Mutations in an antibody Fv modelled against 2-phospho-L-lactate guanylyltransferase

The target was a bacterial 2-phospho-L-lactate guanylyltransferase, possibly just one domain of it. The site examined was a surface of beta strands and adjoining loops.

Target sequence: MQATSFTYDPGTRSGSVLLDDGTPVDFDAPAFDAGGLRLLRPGQRVRIETEGEGASLRITLVTLQTL

Starting Fv: VH: EVQLVESGGNLVQPGGSLRLSCEVSGFTVSDEQMSWVRQAPGQGLEWLSIIFINGLIFYAESVKDRFTISRPDSKNTLYLQMNSLRAEDTGTYFCARASYDGQFYNDVWGQGTTVTVSS VL: DIQMTQSPSSLSASVGDRVTITCQASQDISNRLNWYQQKPGKAPKLLIYGASTLQTGVSSKFSGSGSGTHFTLTISSLQPEDIATYYCQQMNGMPASFGGGTKVEIK

Here is the predicted structure of the unmutated complex.
């Protein structure tokens, strides 16, 4: 699924994305590392993999949207 | 020196349209996130819209589908196109830079321009 | 959407008093909370971002604390130049939102 990067802390390698409706979803270091990125800047279009739905939605991977 | 200057506020009838301008100096408007915020007379601040560096845009529900934020490449100016204006849109409109340092915050503000929607 | 509830809506205090303003979020916003000062007829001015980080050029009389859903702004010694309305703002999700404001006056 697609989202937009919102925040990223390089010290913890964690942050958040915005879903298309503006809902924030946090991601942790394992999810960031799984995507193979060195950093995220705010406003980048990203691909996320998730588990669960609604309030239990959890990001398992964040990476840049590729061609 | 960094400066934001709004203009285009006016008296307009309900259902009318108005375009606000925010002239940016001291930085390139497309290098930062930019926001519009309004304040009705005697009331608090209301966040309206943001445009991110990559061009992604969000609106407050109260103005979604009526207002359009934009920043054409050639003018170093942020715009707010306001259509289908209502009495509750009356207020002072501020543009603001949304800077990022691990988190977002509005560090630079314009002086505001006043919009009055009245029949 | 995230609602911000600010209290009190107004307060009156003496010169030299320590003043505390609170802000409550309708959901966990981590530390993604900013504080602004607005004097009558002027634009807002950023005081604190990220709950506790003082903006460059802002007096250290202002301090912020909190995380999650409860946040405070403290003015260590109130002076006449601090007469203003103070707003909290979340930028944890979109749309962003402001608290209702706290008008601070001197007795």
């Amino acid at each position: 699924m697609q989202a937009t990067s919102f925040t990223y802390d390089p010290g913890t390698r964690s942050g958040s994305v915005l879903l298309d409706d503006g809902t924030p979803v946090d991601f942790d270091a394992p999810a960031f590392d799984a995507g193979g990125l060195r950093l995220l800047r705010p406003g980048q279009r990203v691909r996320i993999e998730t588990e669960g739905e609604g309030a239990s939605l959890r990001i398992t991977l964040v990476t840049l949207q590729t061609l | 020196e960094v400066q934001l200057v709004e203009s285009g506020g006016n008296l307009v009838q309900p259902g009318g349209s108005l375009r606000l301008s925010c002239e940016v100096s001291g930085f390139t408007v497309s290098d930062e996130q930019m926001s519009w915020v309004r304040q009705a007379p005697g009331q608090g601040l209301e966040w309206l819209s943001i445009i991110f560096i990559n061009g992604l845009i969000f609106y407050a529900e109260s103005v979604k589908d009526r207002f359009t934020i934009s920043r054409p490449d050639s003018k170093n100016t942020l715009y707010l196109q306001m259509n289908s204006l209502r009495a509750e849109d009356t207020g002072t409109y501020f543009c603001a830079r949304a800077s990022y340092d691990g988190q977002f915050y509005n560090d630079v503000w314009g002086q505001g321009t006043t919009v009055t929607v009245s029949s | 959407d995230i609602q911000m509830t600010q209290s009190p809506s107004s307060l009156s205090a003496s010169v030299g008093d320590r003043v505390t303003i609170t802000c409550q979020a309708s959901q966990d916003i981590s530390n993604r909370l900013n504080w602004y000062q607005q004097k009558p007829g002027k634009a807002p001015k950023l005081l604190i971002y990220g709950a506790s980080t003082l903006q460059t050029g802002v007096s250290s009389k202002f301090s912020g604390s909190g995380s999650g859903t409860h946040f405070t702004l403290t003015i260590s010694s109130l002076q006449p130049e601090d007469i203003a309305t103070y707003y909290c703002q979340q930028m944890n999700g979109m749309p962003a939102s402001f608290g209702g404001g706290t008008k601070v006056e001197i007795k």

Antibody residues carry H: or L: for the heavy or light chain and are numbered sequentially along each, while target residues have no prefix. All structures and changes in binding described here were predicted, and none was measured. Each mutant was compared with the parent sequence, meaning the best design up to that point. The first parent was the starting Fv, which the calculation could not place reliably on the target.

L:G93->D, in CDR-L3, ranked lower than the parent sequence and was dropped. It put a negatively charged side chain where there had been none. Neither version had a dependable binding pose, so no contact could account for the difference.

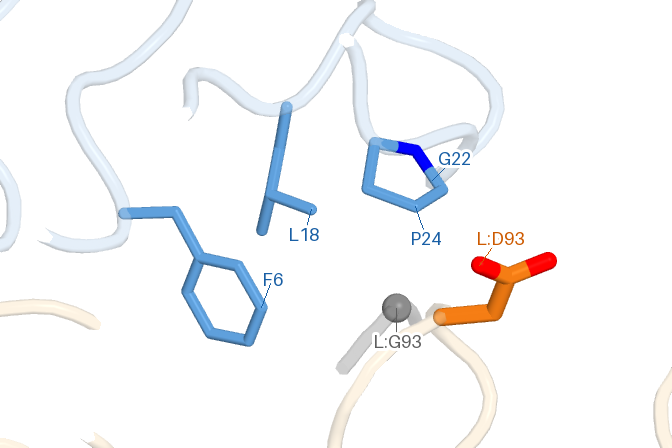
L:G93->D near target F6, L18, G22 and P24, with the old side chain in gray, the new one in orange and target residues in blue. The close-ups each come from a single predicted structure, whose polar contacts are dashed; the text counts only contacts that most of the models share.

H:F52->N, in CDR-H2, was disfavored by the calculation. An aromatic ring gave way to a small polar amide, with much less nonpolar surface to bury. The pose was again uncertain before and after, leaving the structural cause open.

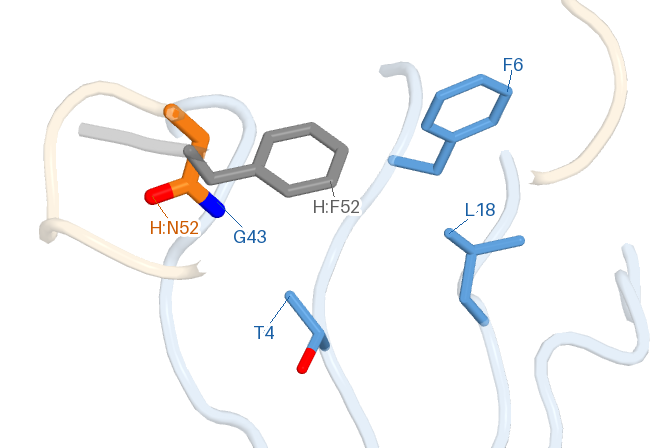
H:F52->N with target T4, F6, L18 and G43.

H:N54->S, also in CDR-H2, ranked far higher and became the parent sequence. The Fv now took up a well-defined pose, in which the serine lay against target G43 and hydrogen-bonded to its backbone. Glycine leaves its backbone accessible, and a short hydroxyl side chain probably suited that close approach better than the bulkier amide, although there was no reliable asparagine pose for comparison.

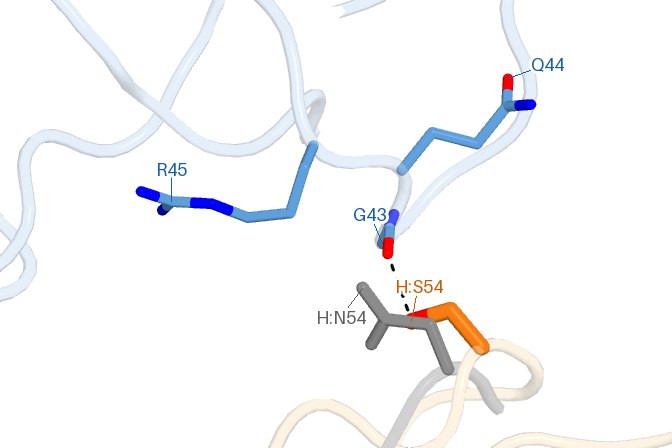
H:N54->S with target G43, Q44 and R45.

H:F104->M, in CDR-H3, was expected to reduce affinity. The phenylalanine had rested against both F6 and P42 of the target, whereas methionine kept only F6. Both side chains are hydrophobic, so the cost probably came from shape, with a broad ring covering the proline in a way the narrow, flexible chain did not.

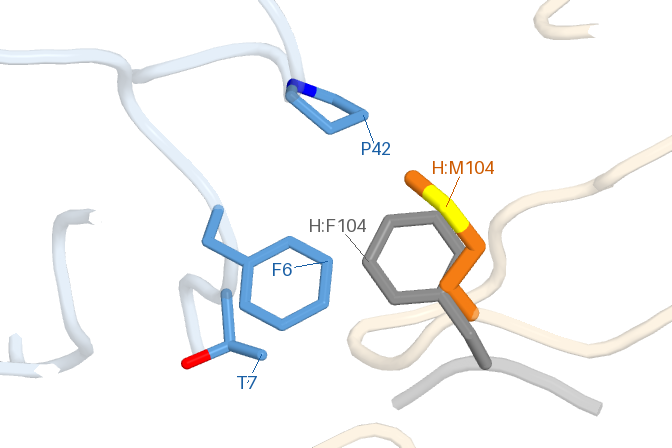
H:F104->M with target F6, T7 and P42.

The calculation disfavored H:Y100->I, in the same loop. Tyrosine had lain against T7 and P42 and made a hydrogen bond to the backbone of Y8. Isoleucine retained only the P42 contact. Being shorter and without a polar group, it apparently could not stand in for a residue that supplied both packing and a bond to the target strand.

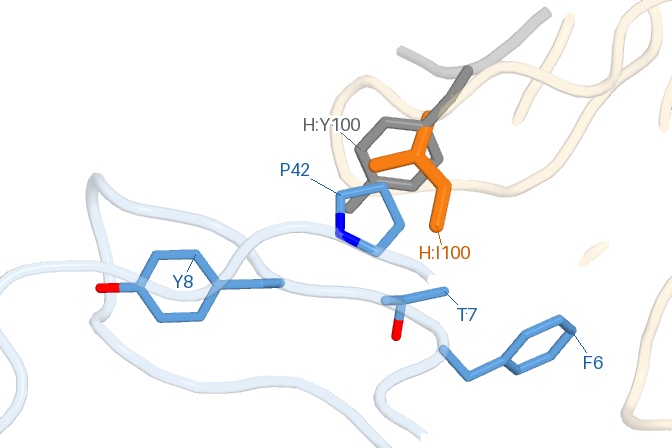
H:Y100->I with target F6, T7, Y8 and P42.

H:F52->L ranked far lower than the parent sequence. In the pose now established, the phenylalanine sat against F6 and G43, and with leucine the Fv could no longer be placed with confidence. Since both a polar and an aliphatic replacement had ranked lower, the position seemed to need the size and flat face of the ring.

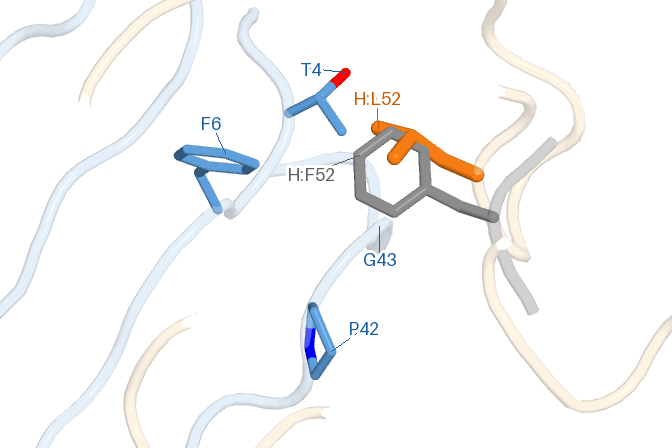
H:F52->L with target T4, F6, P42 and G43.

L:R32->L, in CDR-L1, was expected to reduce affinity greatly. The arginine had formed a salt bridge with target D26, which leucine cannot do, and the mutant had no reliable pose. That charge pair probably helped to fix the light chain's position on the target.

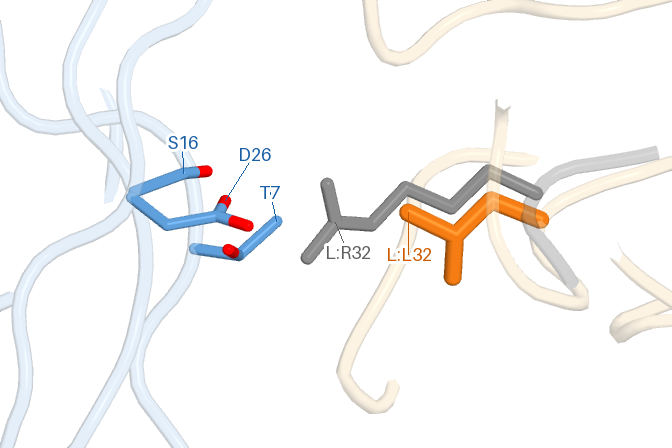
L:R32->L, laid onto the earlier design's pose, with target T7, S16 and D26.

L:G93->Y ranked lower. Glycine had only grazed F6, L18, G22 and P24, while tyrosine made firmer contact with T23 and P24. Elsewhere, however, H:F52 lost its contact with F6, and H:F58 lost its contact with L18. The added bulk may have kept the Fv from seating closely, so that a local gain was paid for in the heavy chain.

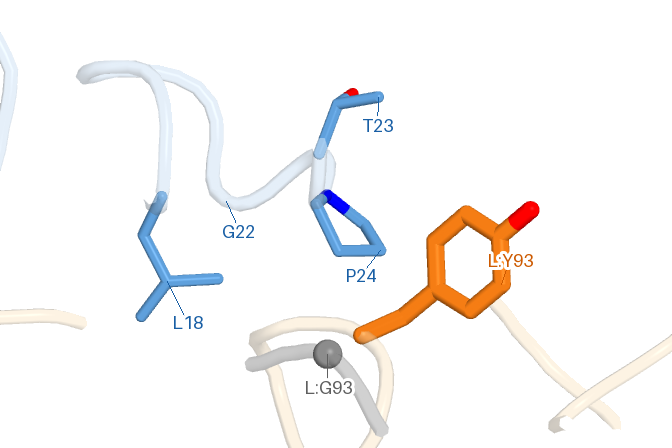
L:G93->Y with target L18, G22, T23 and P24.

L:M94->L, at the next position in CDR-L3, was strongly favored by the calculation and joined H:N54->S in the parent sequence. Methionine had touched F6 and L18, with its backbone hydrogen-bonded to that of G22. Leucine gave up F6 but kept the rest, and in the heavy chain H:L56 now reached G43 and H:F58 reached T4. The more compact, branched side chain may have filled the space at L18 while letting CDR-H2 settle closer.

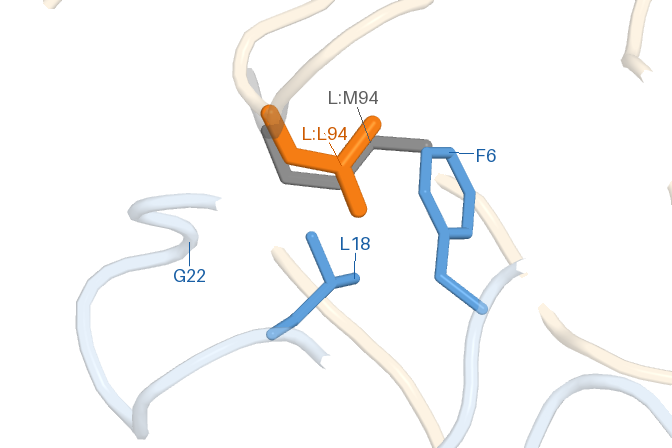
L:M94->L with target F6, L18 and G22.

H:F58->L, in CDR-H2, ranked far lower. The ring had spanned T4, L18 and G22, but leucine reached only G22 and the pose shifted. H:F52 picked up T4 and L18 while losing P42, H:S54 traded its hydrogen bond to G43 for one to T4, and H:L56 left G43. The loop appeared to slide toward the vacated surface at the expense of its hold on P42 and G43.

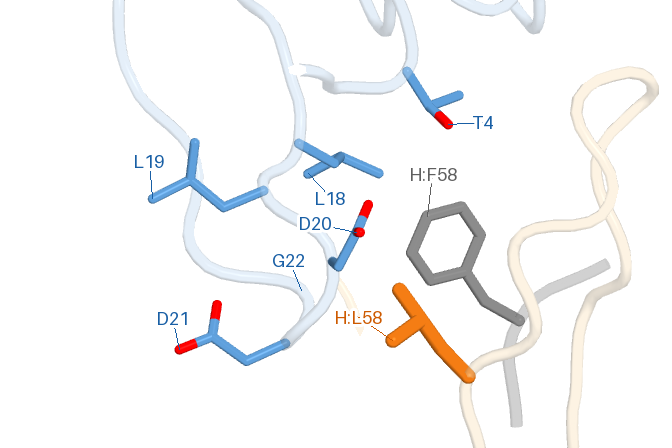
H:F58->L with target T4, L18, L19, D20, D21 and G22.

H:F58->A was strongly disfavored by the calculation. Alanine made no lasting contact with the target in place of the ring's spread across T4, L18 and G22. The pose shifted, with the same gains and losses at H:F52, H:S54 and H:L56 as in the leucine mutant. This repetition suggested that the missing ring, more than the identity of its replacement, caused the rearrangement.

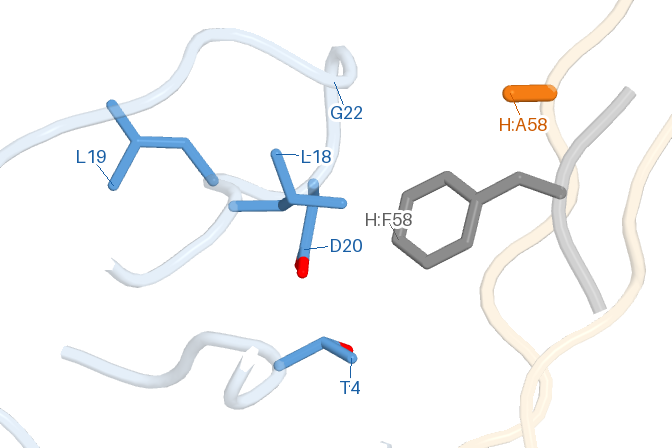
H:F58->A with target T4, L18, L19, D20 and G22.

L:L94->A was expected to weaken affinity by a large margin. The backbone hydrogen bond to G22 survived, but the contact with L18 disappeared, as did that of H:L56 with G43. Methionine, leucine and alanine all made that bond, so their differences probably lay in side-chain fit, with alanine too small to reach L18 and leucine the best match.

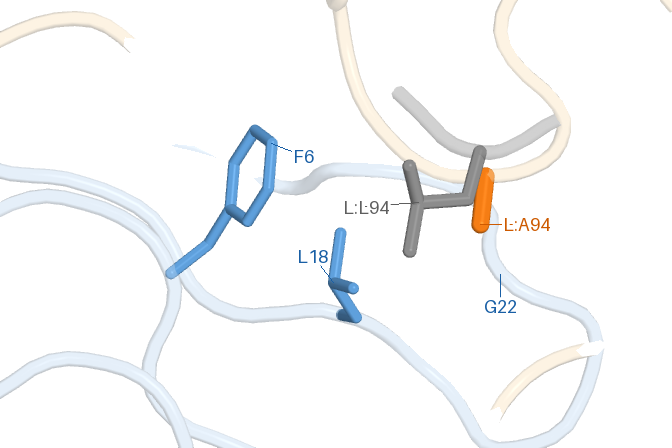
L:L94->A with target F6, L18 and G22.

H:Y100->E ranked lower than the parent sequence. Glutamate kept the P42 contact and lay against R41, forming a salt bridge with it, but gave up T7 and the hydrogen bond to Y8. The pose also moved: H:F52 exchanged P42 and G43 for T4 and L18, and H:S54 lost its bond to G43 and rested against R45. The new charge pair evidently did not repay these losses. As with isoleucine, keeping P42 without the link to T7 and Y8 seemed insufficient.

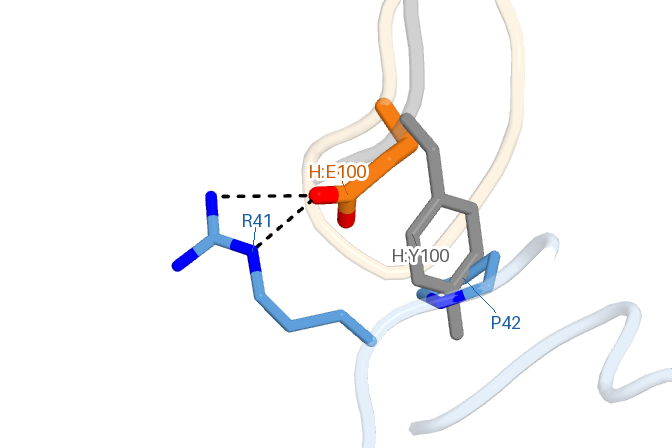
H:Y100->E with target R41 and P42, the old binder laid onto the new pose.

L:N92->K, in CDR-L3, was expected to enhance affinity and was carried into the parent sequence. Asparagine had made only glancing contact with F6 and P24. Lysine lay against P24 and formed a salt bridge with D26. Its hydrocarbon stem could cover the proline while its amine reached the carboxylate, which plausibly explained the gain.

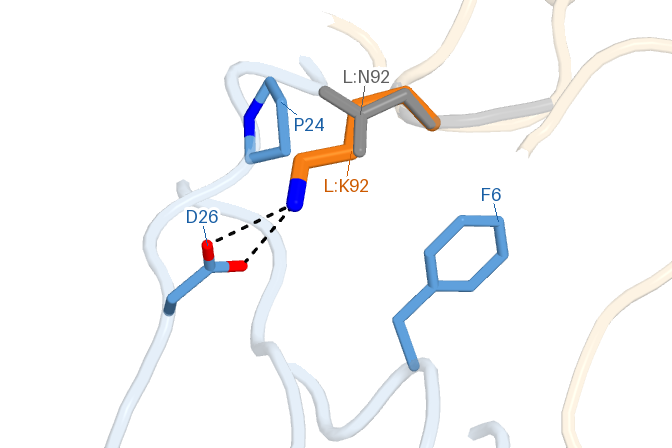
L:N92->K with target F6, P24 and D26.

The calculation strongly disfavored H:F58->V. In this parent the ring touched T4, L18, D20 and G22, and valine kept only G22. Once more H:F52 gained T4 and L18 while losing P42, and H:S54 bonded to T4 instead of G43. H:L56 also lost contact with R45. None of the smaller aliphatic residues tried appeared able to cover the surface that phenylalanine did.

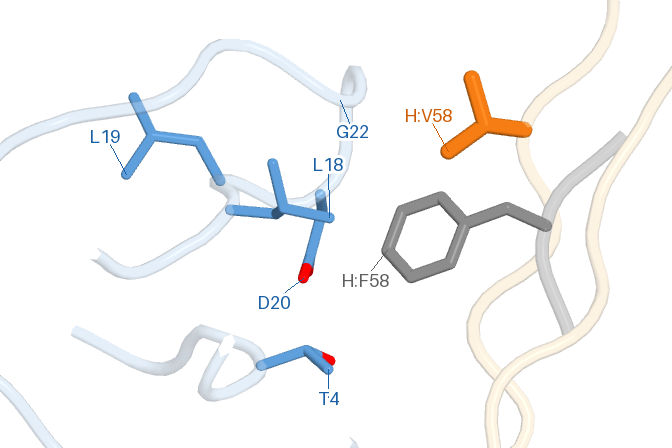
H:F58->V with target T4, L18, L19, D20 and G22.

L:G93->K ranked far lower. Like tyrosine, lysine replaced the glycine's faint contacts with F6, L18, G22 and P24 by firmer ones with T23 and P24, and those contacts did not explain so large a drop. With acidic, aromatic and basic replacements all disfavored, the loop may have needed glycine's small size or backbone freedom.

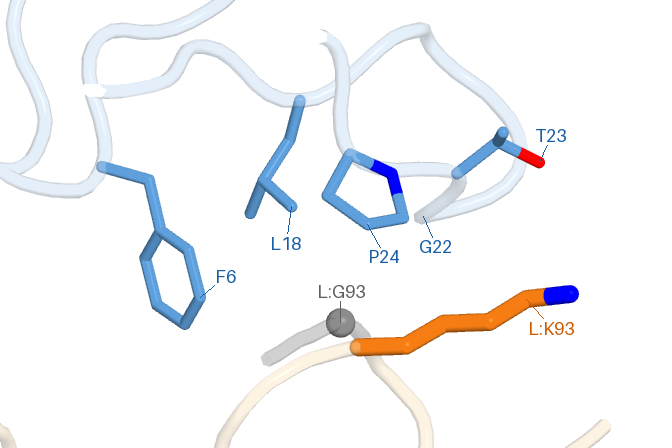
L:G93->K with target F6, L18, G22, T23 and P24.

The best design overall was H:N54->S + L:M94->L + L:N92->K. It ranked far higher than the starting Fv and had a confidently predicted interface.

Final Fv: VH: EVQLVESGGNLVQPGGSLRLSCEVSGFTVSDEQMSWVRQAPGQGLEWLSIIFISGLIFYAESVKDRFTISRPDSKNTLYLQMNSLRAEDTGTYFCARASYDGQFYNDVWGQGTTVTVSS VL: DIQMTQSPSSLSASVGDRVTITCQASQDISNRLNWYQQKPGKAPKLLIYGASTLQTGVSSKFSGSGSGTHFTLTISSLQPEDIATYYCQQMKGLPASFGGGTKVEIK

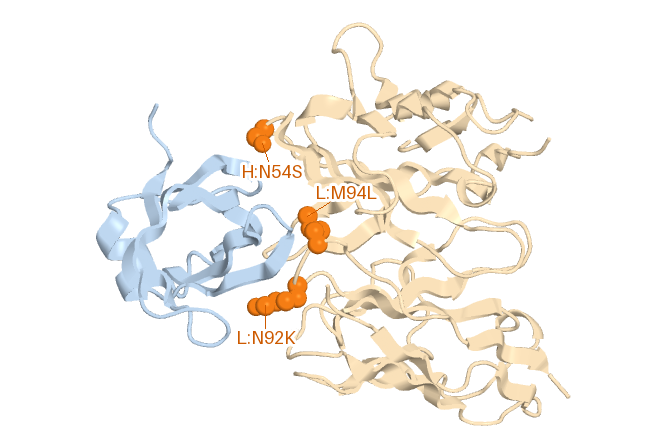
The whole final complex, with the target in pale blue, the binder in pale orange and the side chains that differ from the start as orange spheres.

Against this target, the predictions favored a group of heavy-chain aromatic residues over a largely uncharged surface. H:F52 covered F6, P42 and G43, H:F58 spanned T4, L18, D20 and G22, and H:F104 covered F6 and P42. H:Y100 lay against T7 and P42 while bonding to the backbone of Y8. Around these rings, the calculation preferred a small hydroxyl side chain at H:54 for the G43 backbone and leucine at L:94 against L18, with its own backbone bonded to G22. H:L56 contributed contact with G43 and R45 but was never varied. Positive charge was favored near D26, from lysine at L:92 and, in an earlier parent, arginine at L:32.

The predictions argued against replacing any of those rings with the nonaromatic residues tried, shrinking L:94 to alanine, removing the charge at L:32, or putting a bulky or charged side chain in place of L:G93. New contacts, even a salt bridge to R41, were not enough when existing ones were lost. The favored designs kept CDR-H2 seated against P42 and G43 and added to the interface without disturbing that arrangement.